User: The target is riboflavin kinase from Dictyostelia.

Target sequence: MEIERGSFTPIEKLPLYFKGSVITGFGRGSKQLGIPTANLPVEELEEELKDIPIGVYYGWANVEGLENDNVYPMAMSIGWNPFYKNTKKTIEIHLIHHFERDFYGAELRAIGLGFIRPMCDFKTLEELVKAINDDIEYGKKCLEKPEFKKIKQDPFFINKQ

Starting nanobody, numbered sequentially along the chain: EVQLLESGGGLVQPGGSLRLSCAASGRMSLIILMAWFRQAPGKERELVSEITYDGSTNYADSVKGRFTISRDNSKNTLYLQMNSLKPEDTAVYYCNANLYEGDEWYDYWGQGTLVTVSS

In silico complex, binder last:
Amino acid sequence: MEIERGSFTPIEKLPLYFKGSVITGFGRGSKQLGIPTANLPVEELEEELKDIPIGVYYGWANVEGLENDNVYPMAMSIGWNPFYKNTKKTIEIHLIHHFERDFYGAELRAIGLGFIRPMCDFKTLEELVKAINDDIEYGKKCLEKPEFKKIKQDPFFINKQ
Amino acid sequence: EVQLLESGGGLVQPGGSLRLSCAASGRMSLIILMAWFRQAPGKERELVSEITYDGSTNYADSVKGRFTISRDNSKNTLYLQMNSLKPEDTAVYYCNANLYEGDEWYDYWGQGTLVTVSS
């Protein structure tokens, strides 16, 4: 399967700023593949996500209280809840960084900056792993642009406590 | 959505054997990882064994050499062959599946099947 990334999509709602407490840890399958993800509660984010197309995005994120609030690249999927399709969205975030432990209940802050691709289904493990790694590489390259790189220092990530 | 139903638990004497089954039903696009967990009374749930889509397996040290995990993808069924059972294997055994669908990760659990190893 060939996947085109960075399609011409004028997403007027970006940058998207949001935060939430991590409600489920990394799925074990995603950890086995070396790409752990964090789920965020959608109830407090419905308005932020209202007009955002479903798909895979890139940006910056940190976890409050972990590793001195350092900011890392992230890949983010925004999709439909399987039980409430077309009415409730989901957010899964992969921080492109290895943390020593899970951080359930920790506050995650994220700034979504750009669109990578539409949602896909994969038939094989090889296709899935390749697509995710390609997403990560694409997002990291985009984040090197000066206008995005400076956002790593955005005051949104600062914890005054 | 996926449903997991365990079976095969029961009472067995030390040194005996049991075979657990977990039937997966529903629409499944790509099941990355299936696993058996167990929870003894008053203890936290712990991983017993897991098997990936490509057949790679992993075992807790406490069951290596005694337990064998396998899956039959044509029947969407996960198995755990438990040999040389010990009283410390007494627990509720849970089937777990982690799958990837629509670029999202989903984690599903069965209701559990009780295994009691006692004289």

Expert: Every structure and binding effect discussed here is a computational prediction, not a measurement.

User: What do the binder mutations p.Leu30Met, p.Leu33Tyr and p.Asn98Asp do together?

Expert: They are predicted to weaken binding, so the starting design remains the current lead. In that design, binder Leu30 rests against target Thr124 and Leu128, binder Leu33 against target Arg28, Gly29 and Gln32, and binder Asn98 hydrogen-bonds to the target's Gly29 backbone. The mutant has no reliable pose to show which change hurts.

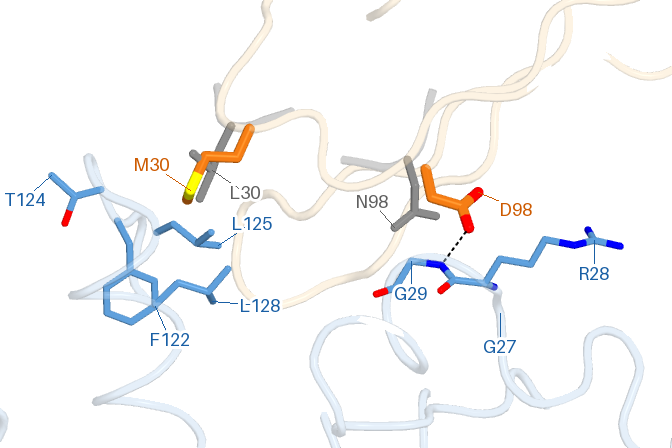
p.Leu30Met and p.Asn98Asp near target Arg28, Gly29, Thr124 and Leu128, with old side chains gray, new ones orange and target residues blue. Here and below, any dashes link polar atoms that lie close in one sampled model; the text goes by what most predictions agree on, which may be fewer bonds.

User: What about p.Asp103Thr, p.Glu104Leu and p.Trp105Leu in CDR3?

Expert: This mutant is predicted to bind far better and becomes the current lead. Binder Thr103 gives up the aspartate's salt bridge to target Arg117, but hydrogen-bonds to Ser77 and nestles against Met119, Phe122, Leu128 and Ile132. Binder Leu104 replaces a glutamate that sat close to target Glu92, plausibly relieving charge repulsion, and adds contact with Met119. Binder Leu105 keeps the backbone hydrogen bond to target Glu92 and now reaches Phe26 and Gly27. Less charge probably suits this partly hydrophobic site, though no mutation is isolated.

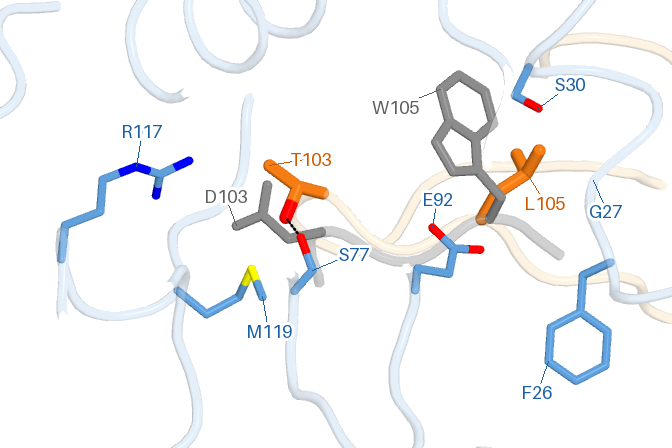
p.Asp103Thr and p.Trp105Leu among target Phe26, Ser77, Glu92, Arg117 and Met119.

User: How do p.Tyr53His, p.Tyr100His and p.Leu105Ile fare?

Expert: They are predicted to destabilize the complex greatly and are dropped. In the current lead, both binder tyrosines lean on target Leu33, with Tyr53 also reaching the target's Leu125 and Tyr100 its Leu128. Smaller, more polar histidines may cover these leucines poorly, and isoleucine's branching may fit badly beside target Gly27 and Gly29. Without a dependable pose, that remains conjecture.

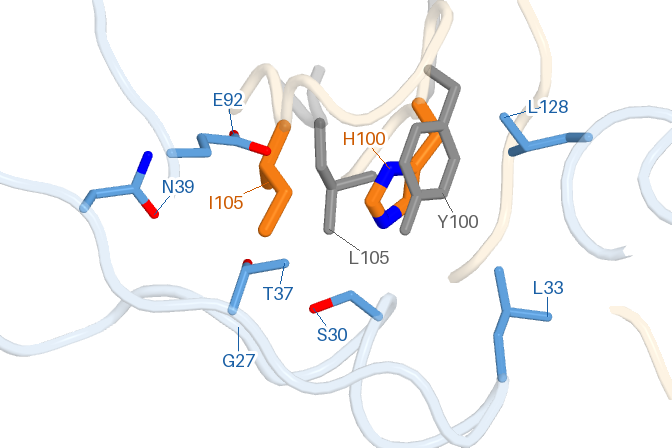
p.Leu105Ile and p.Tyr100His with target Gly27, Ser30, Leu33, Glu92 and Leu128.

User: And p.Tyr100Met, p.Thr103Ser and p.Asp107Trp?

Expert: Binding is predicted to weaken sharply, and the current lead stays. The binder loses the ring at 100, the threonine methyl group at the hydrophobic site, and Asp107's salt bridge to target Arg28. The mutant cannot be placed with confidence, so any of these could be responsible.

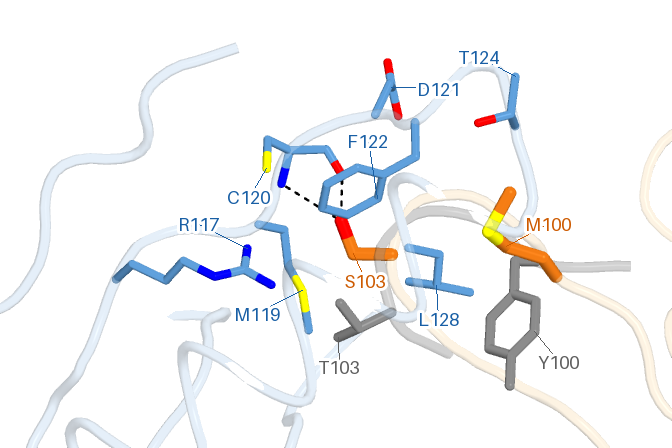
p.Thr103Ser and p.Tyr100Met near target Met119, Phe122 and Leu128.

User: What happens with p.Ser29Arg and p.Tyr100Glu?

Expert: The pair is predicted to be strongly deleterious and is not kept. Binder Arg29 gains a salt bridge to target Asp121, but binder Arg27 loses its own. Binder Glu100 still meets target Leu128 but no longer Leu33, and the hydrogen bonds from binder Asn98 to target Gly29 and binder Thr103 to target Ser77 disappear. A carboxylate is probably a poor substitute for a ring between leucines.

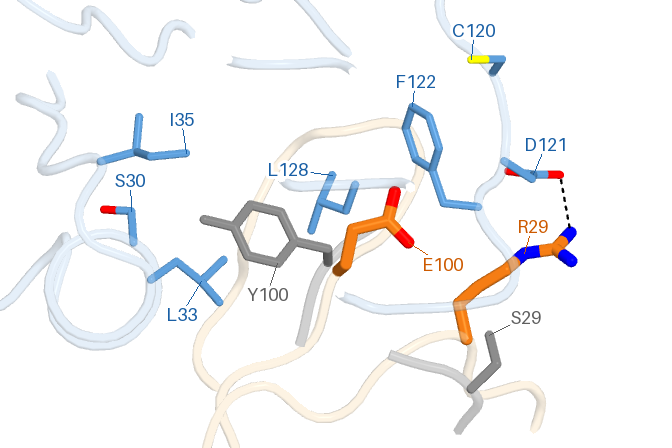
p.Tyr100Glu and p.Ser29Arg with target Leu33, Asp121 and Leu128.

User: What of p.Leu30Ser, p.Thr52His and p.Gly102Trp?

Expert: This mutant is predicted to bind much worse, leaving the current lead in place. Binder Leu30 covered target Phe122, Thr124 and Leu125, whereas serine only grazes the surface, and binder His52 loses the threonine's contact with target Gln32. Binder Trp102 trades glycine's backbone hydrogen bond to target Asp121 for contacts including Val56, His94 and Ile132. The pose shifts, however, and CDR1 and CDR2 lose their hold on target Leu33, perhaps the price of accommodating the bulky ring.

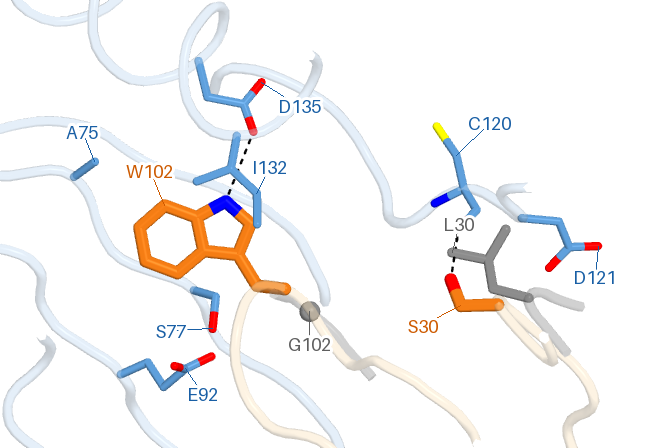
p.Gly102Trp and p.Leu30Ser near target Ser77, Glu92, Asp121 and Ile132, with the old binder laid onto the new pose.

User: What is the effect of p.Leu30Pro, p.Gly102Pro and p.Tyr108Asn?

Expert: A large destabilization of the complex is predicted, so none is retained. No trustworthy pose emerges. Proline restricts the backbone and lacks an amide hydrogen, which could distort CDR1 and disrupt binder Gly102's bond to target Asp121. Asparagine also removes the binder ring that lay against target Pro82.

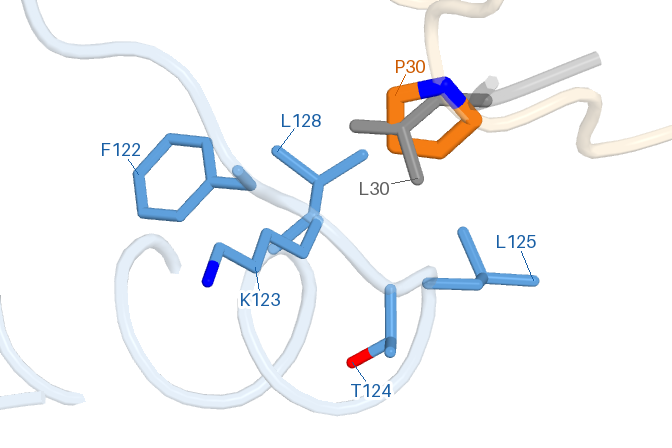
p.Leu30Pro beside target Phe122, Thr124, Leu125 and Leu128.

User: How about p.Ile32Phe with p.Tyr106Asp?

Expert: These are predicted to weaken binding severely and are discarded. Binder Ile32 fits among target Gly29, Leu33 and Leu125, where phenylalanine may be too large. Binder Tyr106 lies on target Pro82 and hydrogen-bonds to the Trp80 backbone, a reach aspartate probably lacks. The mutant's pose is too uncertain to test either idea.

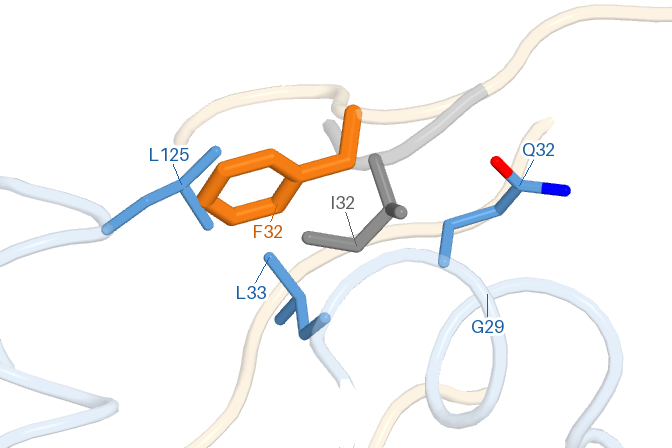
p.Ile32Phe near target Gly29, Gln32, Leu33 and Leu125, with the mutant laid onto the earlier design's pose.

User: What do p.Thr52Asn, p.Asn98Glu and p.Thr103Asp give?

Expert: They are predicted to be roughly neutral, so the current lead stands. Binder Glu98 hydrogen-bonds along the target backbone from Gly27 to Ser30, where asparagine reached Phe26 and Gly29. Binder Asp103 regains the salt bridge to target Arg117, but loses Ser77, Leu128 and Ile132 and approaches the like-charged Asp135. Binder Asn52 only brushes target Gln32. Gains and losses may cancel.

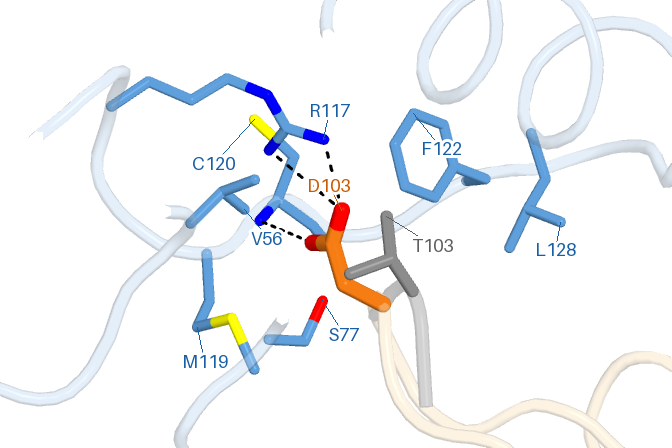
p.Thr103Asp among target Ser77, Arg117, Met119, Phe122 and Leu128.

User: And p.Ile32Val with p.Asp107Glu?

Expert: The pair is predicted to strengthen binding, making this mutant the current lead. Binder Val32 keeps target Gly29 and Leu33 but no longer reaches Leu125. Binder Glu107 stays against target Phe26 without the salt bridge to Arg28, and binder Asn98 loses its bond to target Gly29. These contacts do not explain the gain.

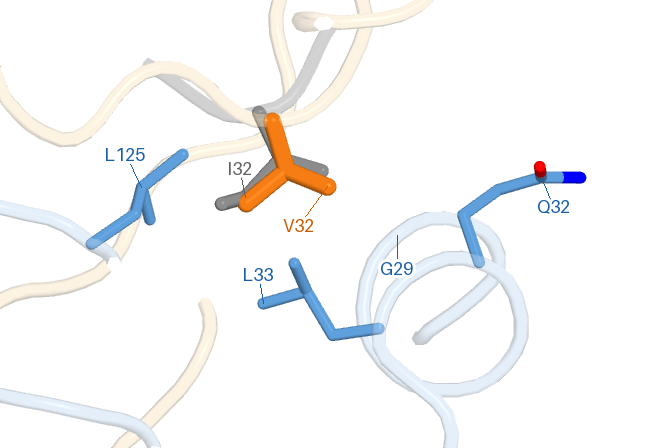
p.Ile32Val beside target Gly29, Gln32, Leu33 and Leu125.

User: How do p.Asn98Gln, p.Gly102Phe and p.Thr103Met compare?

Expert: They are predicted to be deleterious and are not carried forward. Binder Gln98 bonds to the backbone of target Arg28 and Gly29, which asparagine only skimmed, and binder Phe102 presses against target Asp121. Binder Met103 keeps hydrophobic contacts but loses the hydrogen bond to target Ser77. That loss, or reduced loop flexibility without glycine, may outweigh the additions.

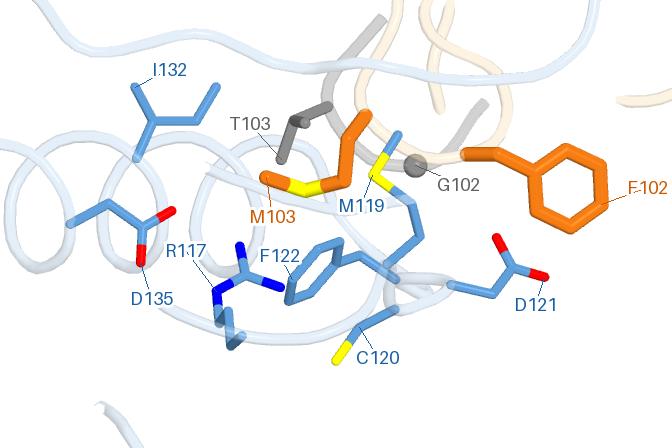
p.Thr103Met and p.Gly102Phe near target Arg117, Met119, Asp121, Phe122 and Ile132.

User: What about p.Leu33Ser and p.Tyr106Arg?

Expert: The mutant is predicted to bind about equally well, and the current lead is retained. Binder Arg106 preserves the tyrosine's contacts with target Trp80 and Pro82, adding a hydrogen bond to Thr90 and a salt bridge to Glu92. Binder Ser33 loses the leucine's packing against target Arg28, possibly offsetting those additions.

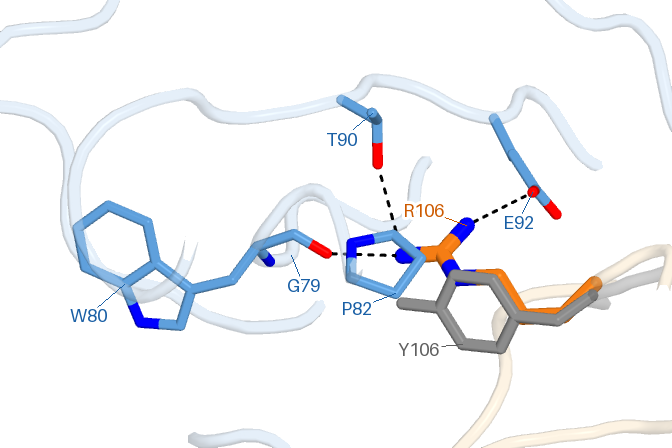
p.Tyr106Arg with target Trp80, Pro82, Thr90 and Glu92.

User: What follows from p.Ser29Thr, p.Thr103Asp and p.Glu107Asp?

Expert: Binding is predicted to stay much the same, so they are not adopted. Neither residue at binder position 29 engages the target steadily, and binder Asp107 makes only glancing contact with target Phe26. Binder Asp103 again trades target Ser77, Leu128 and Ile132 for the Arg117 salt bridge. Its apparent tolerance suggests that the earlier large gain owed more to binder positions 104 and 105.

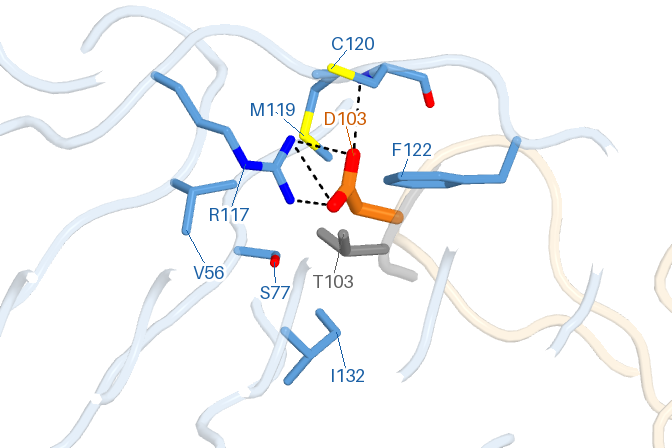
p.Thr103Asp near target Ser77, Arg117, Met119, Phe122 and Ile132.

User: And p.Tyr53Phe, p.Leu105Tyr and p.Tyr106Gly?

Expert: This combination is predicted to destabilize the complex and is set aside. Binder Phe53 keeps its hold on target Leu33 and Leu125. Binder Tyr105 gains a hydrogen bond to the target's Gly29 backbone but loses the one to Glu92, while binder Gly106 abandons target Trp80 and Pro82. The CDR3 losses are the likelier cause.

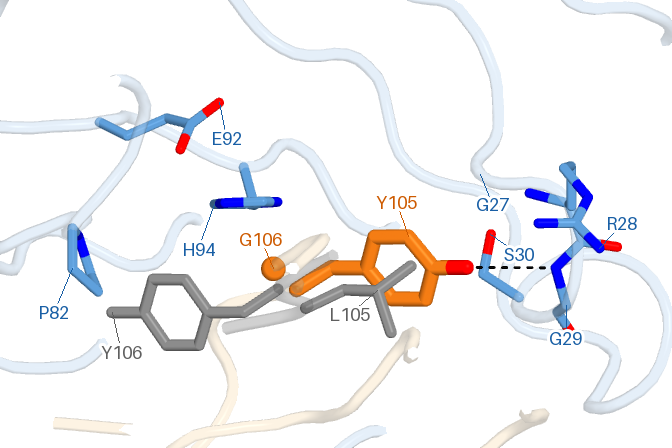
p.Leu105Tyr and p.Tyr106Gly with target Gly27, Gly29, Ser30, Pro82 and Glu92.

User: What do p.Ile31Leu, p.Asn98Glu and p.Tyr106Phe do?

Expert: They are predicted to be beneficial, and the mutant becomes the current lead. Binder Glu98 turns a faint contact into a salt bridge with target Arg28 and hydrogen bonds to the Arg28 and Gly29 backbone, whose amides suit a carboxylate. Binder Phe106 gives up the bond to target Trp80 but spreads over Asn81, Pro82, Phe83 and Thr90. Binder Leu31 makes no lasting contact, while binder Val32 and Tyr53 gain backbone bonds to target Gln32. Glu98 also appeared in a neutral mutant, so it cannot take sole credit.

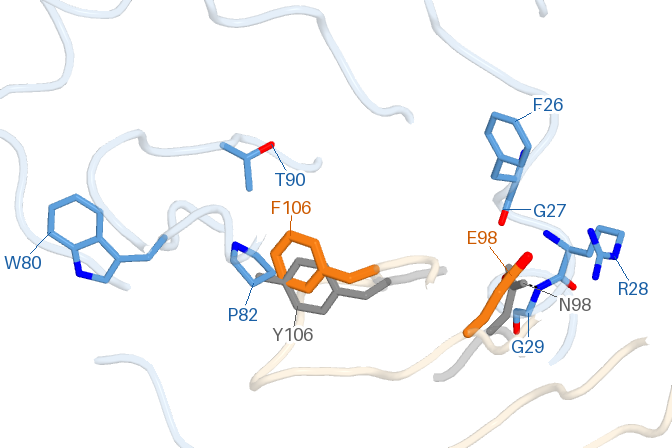
p.Tyr106Phe and p.Asn98Glu with target Arg28, Gly29, Trp80, Pro82 and Thr90.

User: Which design is best overall?

Expert: That last mutant, which is predicted to bind far better than the start. It carries p.Ile31Leu, p.Ile32Val, p.Asn98Glu, p.Asp103Thr, p.Glu104Leu, p.Trp105Leu, p.Tyr106Phe and p.Asp107Glu.

Final sequence: EVQLLESGGGLVQPGGSLRLSCAASGRMSLLVLMAWFRQAPGKERELVSEITYDGSTNYADSVKGRFTISRDNSKNTLYLQMNSLKPEDTAVYYCNAELYEGTLLFEYWGQGTLVTVSS

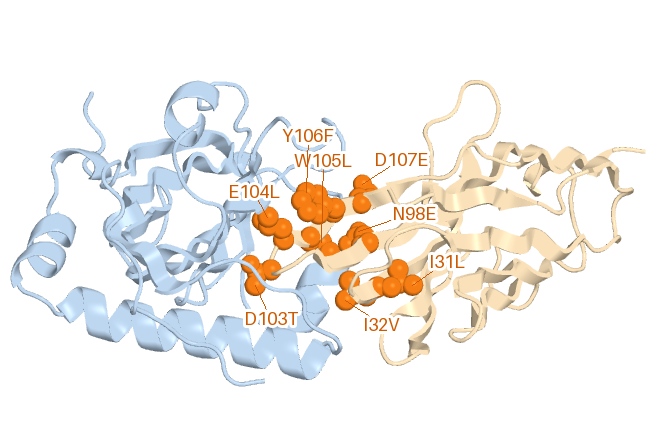
The whole final complex, with the target pale blue, the binder pale orange and side chains that differ from the start as orange spheres.

User: What does this target want from a binder?

Expert: The predictions favor a largely hydrophobic CDR3: Tyr100 against target Leu33 and Leu128, glycine at 102, a small threonine or aspartate at 103, leucines at 104 and 105 beside target Glu92, and a large side chain at 106, such as phenylalanine, over target Pro82. Target Arg28 is held by binder Glu50, Glu98, Asn96 and Phe37. Leucine at binder position 30, a compact valine at 32 and an aromatic ring at 53 complete the surface.

They disfavor replacing binder Leu30, Tyr100 or Gly102, adding bulk at 32, shrinking 106, and placing an acid at 104 near target Glu92. Because these mutations came in groups, each preference is an inference.